The site on this target, a TF-B3 domain-containing protein from Stephania, posed a mixed chemical problem. Arginines and lysines lay among leucines, a valine and a tryptophan, so a binder had to accommodate positive charge while covering nonpolar surface. All structures and binding outcomes here were computed, not measured.

Target sequence: MAETNYQGLLGEPDMPNRMRRAIDKLAINDENPTWVGSKKVLGNDSKVRLGRLVLPGESKLDELLRAEEKGRSVYTKMVDGDGEVWELDFNYWPSLKRYVFKREWAKILKKFGVETGWIVQIWCFRSTQNKPCFGVNVVNPLVNQNF

Starting minibinder sequence: NDDDDDMSDDEYDRRVDAAFPEFKAIVRLAFARRGLTVTEDEALSMFFAFMFAVMSRGGLRTFLRELRELRAYVAAQ

Computed backbone of the complex, before any changes:
Amino acid sequence: MAETNYQGLLGEPDMPNRMRRAIDKLAINDENPTWVGSKKVLGNDSKVRLGRLVLPGESKLDELLRAEEKGRSVYTKMVDGDGEVWELDFNYWPSLKRYVFKREWAKILKKFGVETGWIVQIWCFRSTQNKPCFGVNVVNPLVNQNF
Amino acid sequence: NDDDDDMSDDEYDRRVDAAFPEFKAIVRLAFARRGLTVTEDEALSMFFAFMFAVMSRGGLRTFLRELRELRAYVAAQ
């Protein structure tokens, strides 16, 4: 019987192998992805029409970003758990003090059937163009325990 | 839908982000009249709940209109 440990899903997991392989092809040499954190998908995050994932007010992204990248919009890439590469507008909302993933987040919602309550697991790495890129894995904590 | 066709993604984000200080001022005024303080985190939670409720039946323009109506209602108290 599969039992979900919700607290264990909030900690740093092993990165999916297909994601790691795809990141290796995109990343600058010797760049290991860094764990950013996880987020529980909220109602607004799961709306395809809104097409936005609002990241928590975590300070870890500020530690991983260059000074010129903080608080700015960046057109970059994200890799999903299957290793598929998506285009990402990585944005910052200064009044809300939140980073936001947008544009092809909506396609991840559709591809995986993401719903409210799912967990998003996020890593950051540098591309060969030295831009911040992301690994984004989505997990259904109640049913996604098969192998 | 139709009103959102002319709006860039950057303009959409600017309007969403700019709505939060307005919403925060509104709820702080309403609660202060009852002797209650609203923290930043409480205002954030209320903002996303309000936005989710309105945007589930409309778009950003509907949300901004309802925010203006909320401000007017609270100001008239």

Mutations were made only in the binder, and each variant was compared with the baseline, the best design up to that point.

The first variant changed D to Y at position 17 and F to L at position 48. In helix 1, D17 had hydrogen-bonded to target S95 and L96; in helix 2, F48 had rested on target V54 and L96. It ranked far lower for predicted binding and gave no reliable pose. Losing the hydrogen bonds may have contributed, but neither mutation was isolated.

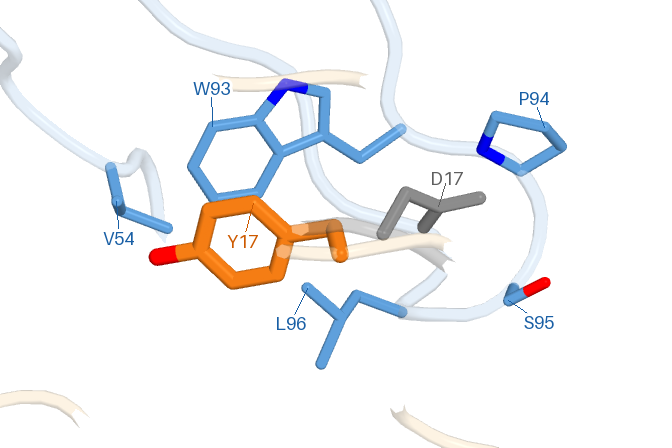
D to Y at position 17, overlaid on the earlier pose near target W93, S95 and L96, with the old side chain gray, the new one orange and target residues blue. In every panel, a dashed line is a polar contact in that particular model; only those that persist from model to model count as bonds in the text.

The next variant combined D to Y at position 13, F to W at 47 and F to T at 52. D13 had formed salt bridges with target R52 and K102, while F47 touched target L96 and F52 covered target G43, N44 and K47. The modelled interaction became much weaker. No placement was trustworthy, though removing an acid from between basic residues was a plausible cost.

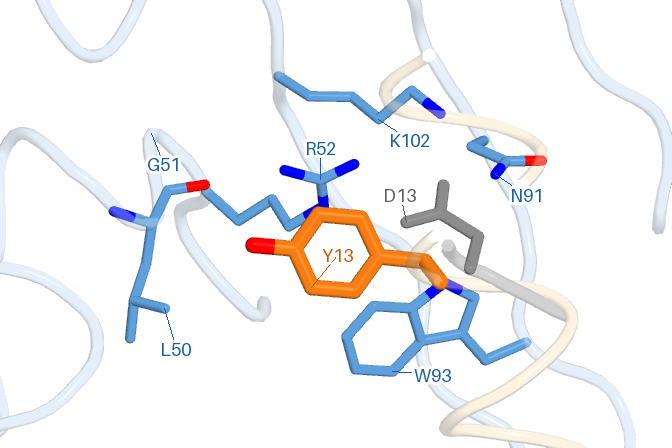
D to Y at position 13, overlaid on the earlier pose near target R52, W93 and K102.

F to T at position 52 was then paired with L to Q at 44, where the leucine had grazed target L96 and R98. The outcome was a steep decline in predicted binding. The complex was too uncertain to reveal a cause.

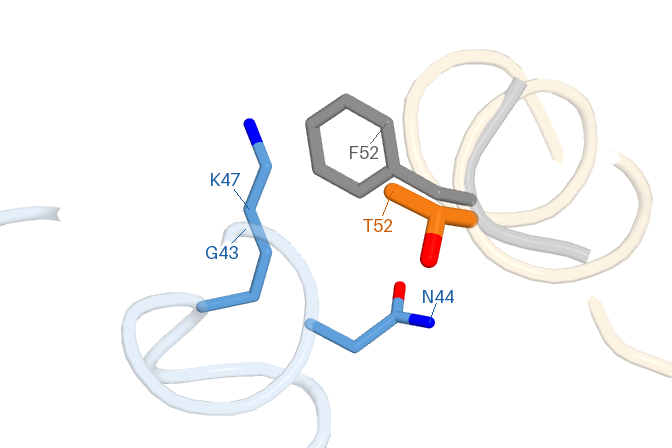
F to T at position 52, overlaid on the earlier pose near target G43, N44 and K47.

The same two positions were revisited with L to V at 44 and F to S at 52, alongside D to Q at 17, the hydrogen-bonding partner of target S95. This variant was predicted to outbind the baseline and replaced it. V44 packed against target L96 and R98, Q17 lay on target W93 with a backbone hydrogen bond to S95, and S52 only brushed the target. Closer nonpolar packing may have offset the lost contacts, although credit could not be divided.

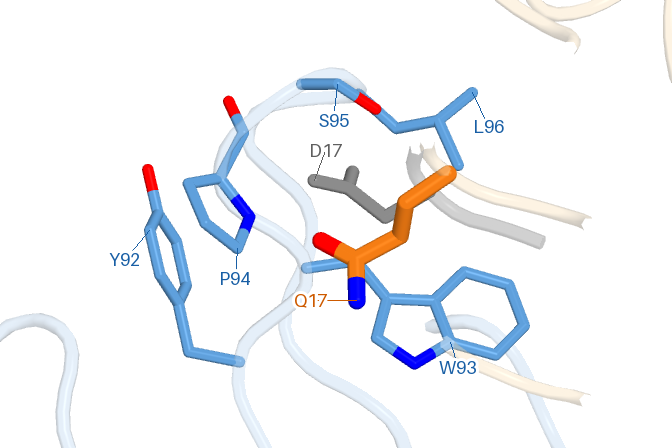
D to Q at position 17, with target W93, P94, S95 and L96.

Next came Q to E at position 17 and F to W at 48, whose phenyl ring had contacted target N44, V54, W93 and L96. Predicted recognition deteriorated sharply, leaving no dependable pose. The larger indole may have crowded this patch, or the added charge may have been poorly placed.

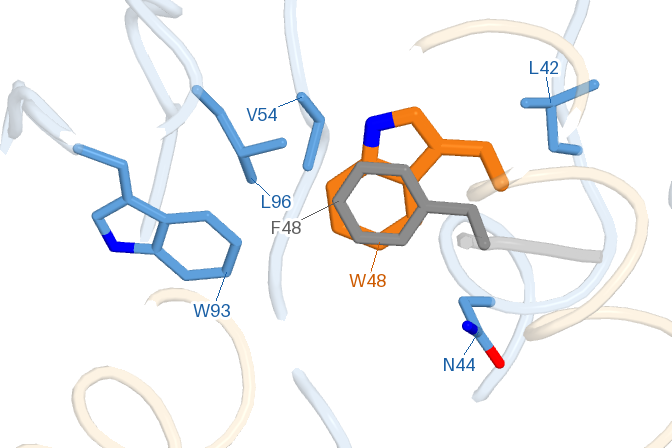
F to W at position 48, with target N44, V54, W93 and L96.

Another variant lengthened three side chains: D to E at positions 4 and 9, and V to I at 44. D4, in the N-terminal loop, had paired with target R49, D9 with target R52, and V44 had packed on target L96 and R98. The variant lost predicted affinity. Neither glutamate kept its salt bridge, I44 shifted from target R98 to K97, and binder D41 lost its bridge to R98. These combined losses probably outweighed the new packing.

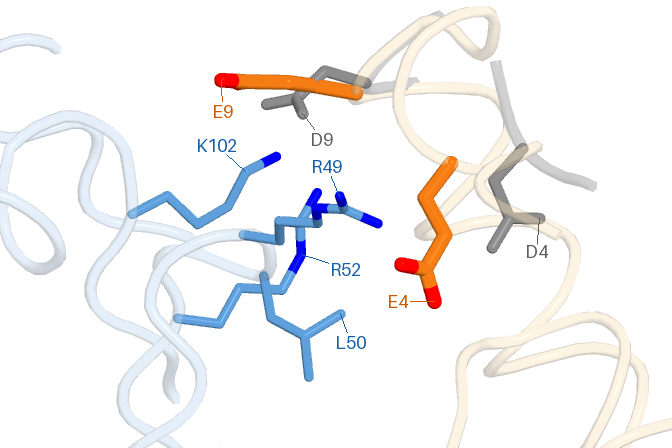
D to E at positions 4 and 9, with target R49, L50, R52 and K102.

Q to L at position 17 and P to V at 21 altered two residues that had both contacted target S95. Against the baseline, computed binding ranked far lower. L17 packed on target W93 and L96 without the hydrogen bond, V21 made no lasting contact, and binder D41 and V44 lost target R98. Extra hydrophobic contact apparently could not replace the fit around S95.

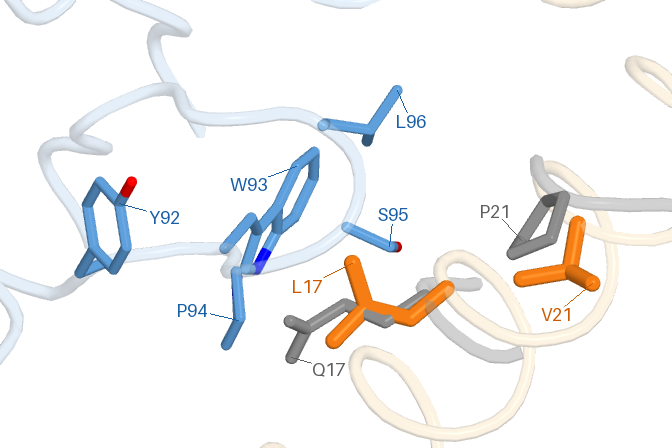
Q to L at position 17 and P to V at 21, with target W93, P94, S95 and L96.

Q to L at position 17 was also tried with V to W at 44, the valine lying against target L96 and R98. The predicted interaction was much weaker. No credible pose emerged, and tryptophan may have been too bulky for the space.

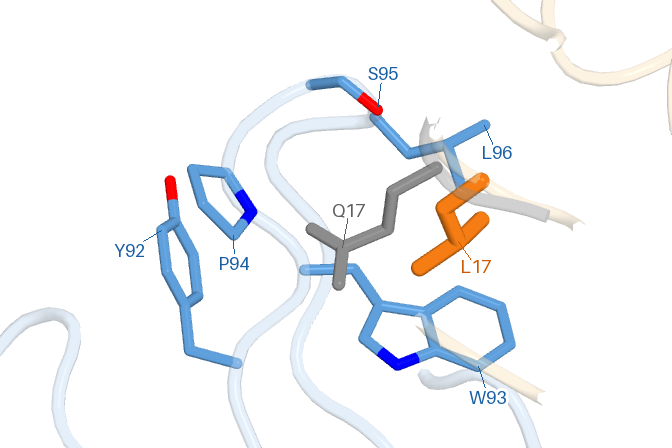
Q to L at position 17, overlaid on the earlier pose near target W93, S95 and L96.

D to Q at position 4 and D to S at 13 neutralized the acids that had paired with target R49 and with R52 and K102, respectively. The result was a large drop in computed binding. S13 hydrogen-bonded to target W93, but the salt bridges of both positions vanished, as did that of binder D9 to R52. Neutral polar groups seemed poor substitutes for charge here.

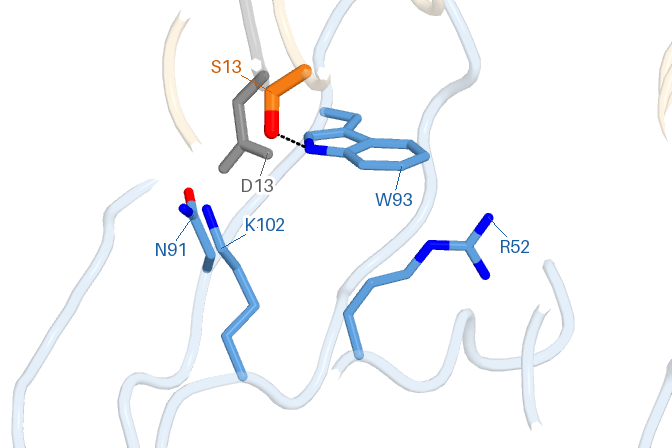
D to S at position 13, with target R52, N91, W93 and K102.

Q to L at position 17, beside target W93 and S95, was next combined with G to Y at 59, a loop position without steady target contact. The binder was predicted to underperform the baseline badly, and its pose was unresolved. Every L17 variant had now fared poorly, which implicated the leucine without isolating it.

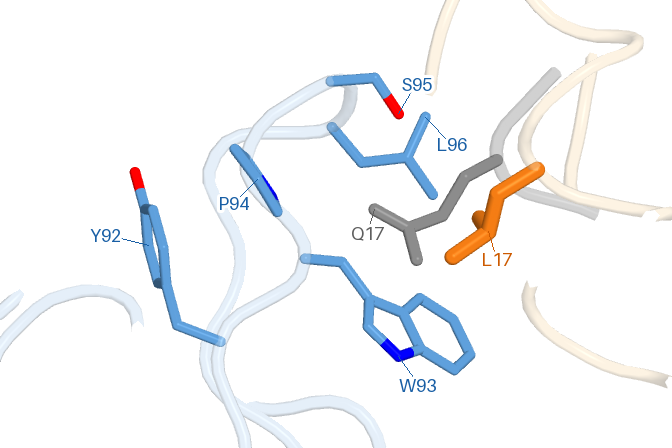
Q to L at position 17, with target W93, P94, S95 and L96.

D to E at position 9 and F to L at 48 were then brought together. D9 had formed a salt bridge with target R52, and F48 had spanned target N44, V54, W93 and L96. Predicted recognition improved, and this variant became the baseline. E9 retained only a backbone hydrogen bond to R52, L48 kept V54 and L96, and binder Q17 gained packing and hydrogen bonding with target S95. The smaller leucine may have let the helices settle. Both mutations had appeared in poorer variants, so their value seemed to depend on context.

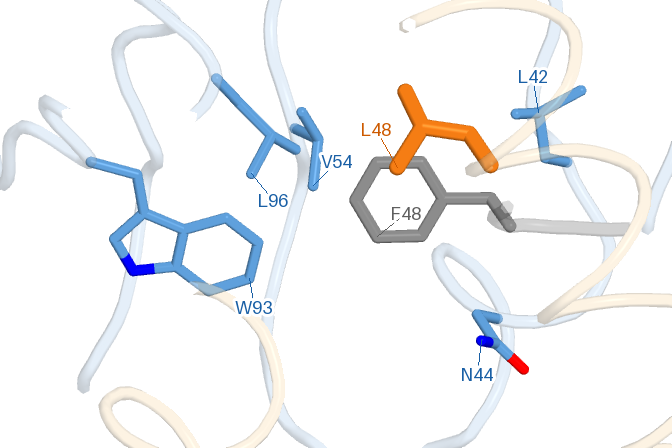
F to L at position 48, with target N44, V54, W93 and L96.

The following variant carried F to L at position 20 and V to W at 44; both original residues had packed on target L96. Much of the predicted affinity was lost, with no reliable pose. This again suggested limited room at position 44, though the missing phenyl ring could also have mattered.

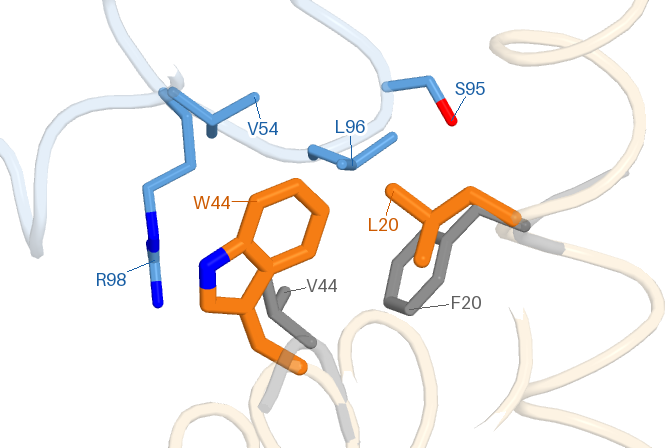
V to W at position 44 and F to L at 20, overlaid on the earlier pose near target S95, L96 and R98.

E to H at position 9 and Y to V at 12 replaced a residue hydrogen-bonded to target R52 and a ring lying on target L50 and R52. The variant ranked below the baseline for predicted binding. H9 merely grazed target R49, V12 had no stable contact, and binder V16 lost target W93. Valine was probably too short to cover the same surface.

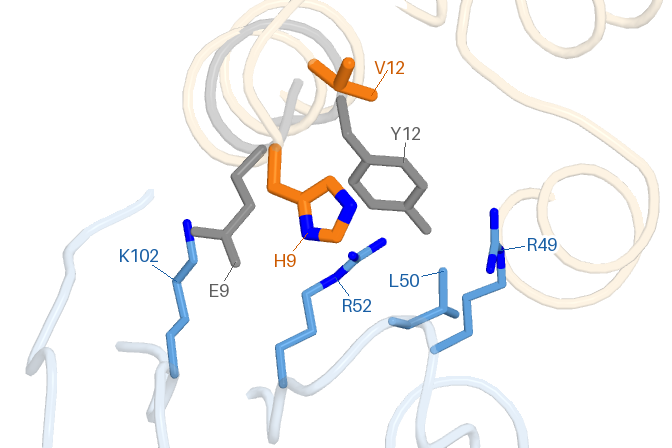
E to H at position 9 and Y to V at 12, with target R49, L50, R52 and K102.

D to E at position 5 and E to L at 40 involved the periphery: D5 had only skimmed target R49, and E40, in helix 2, had no persistent contact. The modelled interaction became stronger, and both mutations entered the baseline. E5 packed on R49 and L40 on target K97. Arginine and lysine have long aliphatic stems, and covering these may have extended the interface.

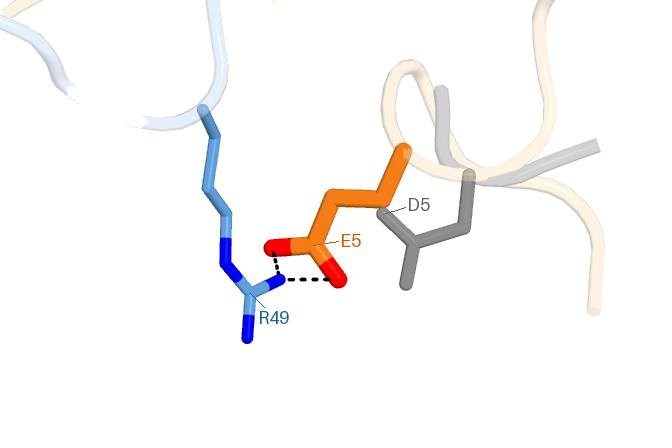
D to E at position 5, with target R49.

Within helix 2, F to L at position 47 was combined with A to P at 49. F47 had packed on target L96, and A49 had lightly touched target L42. Predicted binding declined steeply, and the binder could not be placed with confidence. Proline lacks a backbone NH and may have disrupted the helix.

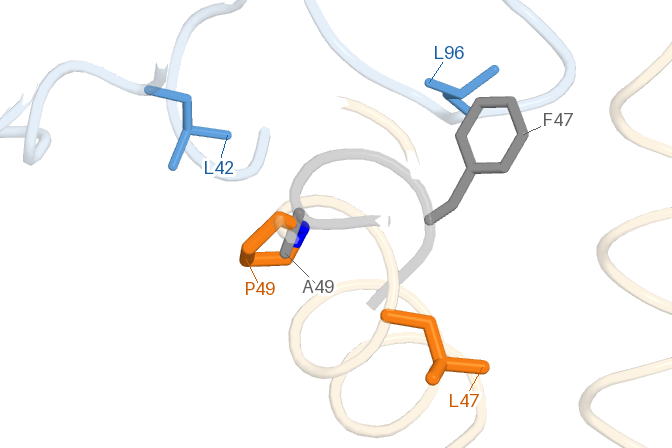
F to L at position 47 and A to P at 49, overlaid on the earlier pose near target L42 and L96.

Y to M at position 12 was paired with S to N at 52. Y12 had covered target L50 and R52, while S52 had packed on target G43 and hydrogen-bonded to the N44 backbone. The variant was predicted to fall far short of the baseline. N52 kept that hydrogen bond but left G43, M12 touched only L50, and binder E9 lost its bond to target R52. As with valine, removing the ring at position 12 may have loosened the hold on R52.

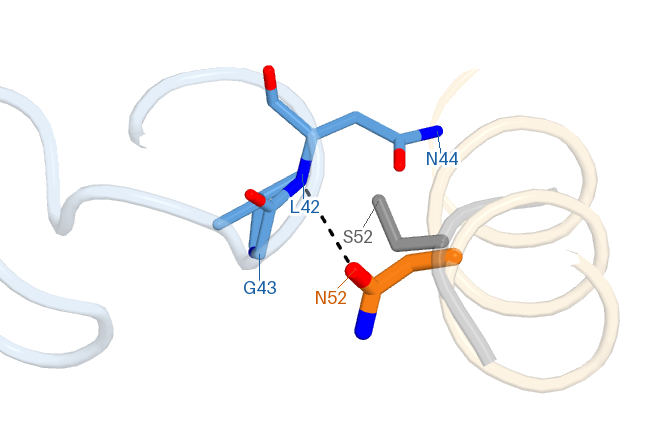
S to N at position 52, with target L42, G43 and N44.

The best design overall carried E5, E9, Q17, L40, V44, L48 and S52. It ranked far above the start for predicted binding, with a confidently modelled interface.

Final sequence: NDDDEDMSEDEYDRRVQAAFPEFKAIVRLAFARRGLTVTLDEAVSMFLAFMSAVMSRGGLRTFLRELRELRAYVAAQ

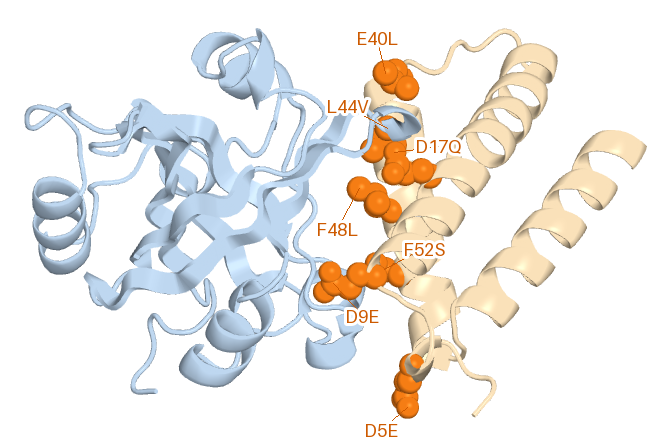
The final complex, with the target pale blue, the binder pale orange and side chains differing from the start as orange spheres.

Although no mutation was tested alone, the predictions favored acids facing the target's basic residues: binder D13 at R52 and K102, E9 at K102, and D41 at R98. They favored an aromatic ring at binder position 12, over target L50 and R52, and a neutral polar glutamine at 17, against target W93 and S95. Binder V16 and P21 supported this packing, and F20, V44 and F47 enclosed target L96. Moderate-sized L48 suited target V54, small S52 suited G43 and N44, and E5 and L40 covered R49 and K97 at the edges. The predictions disfavored variants with tryptophan at 44, 47 or 48, with leucine, tyrosine or glutamate at 17, with threonine or asparagine at 52, or with proline at 49, as well as those lacking the acid at 13 or the ring at 12.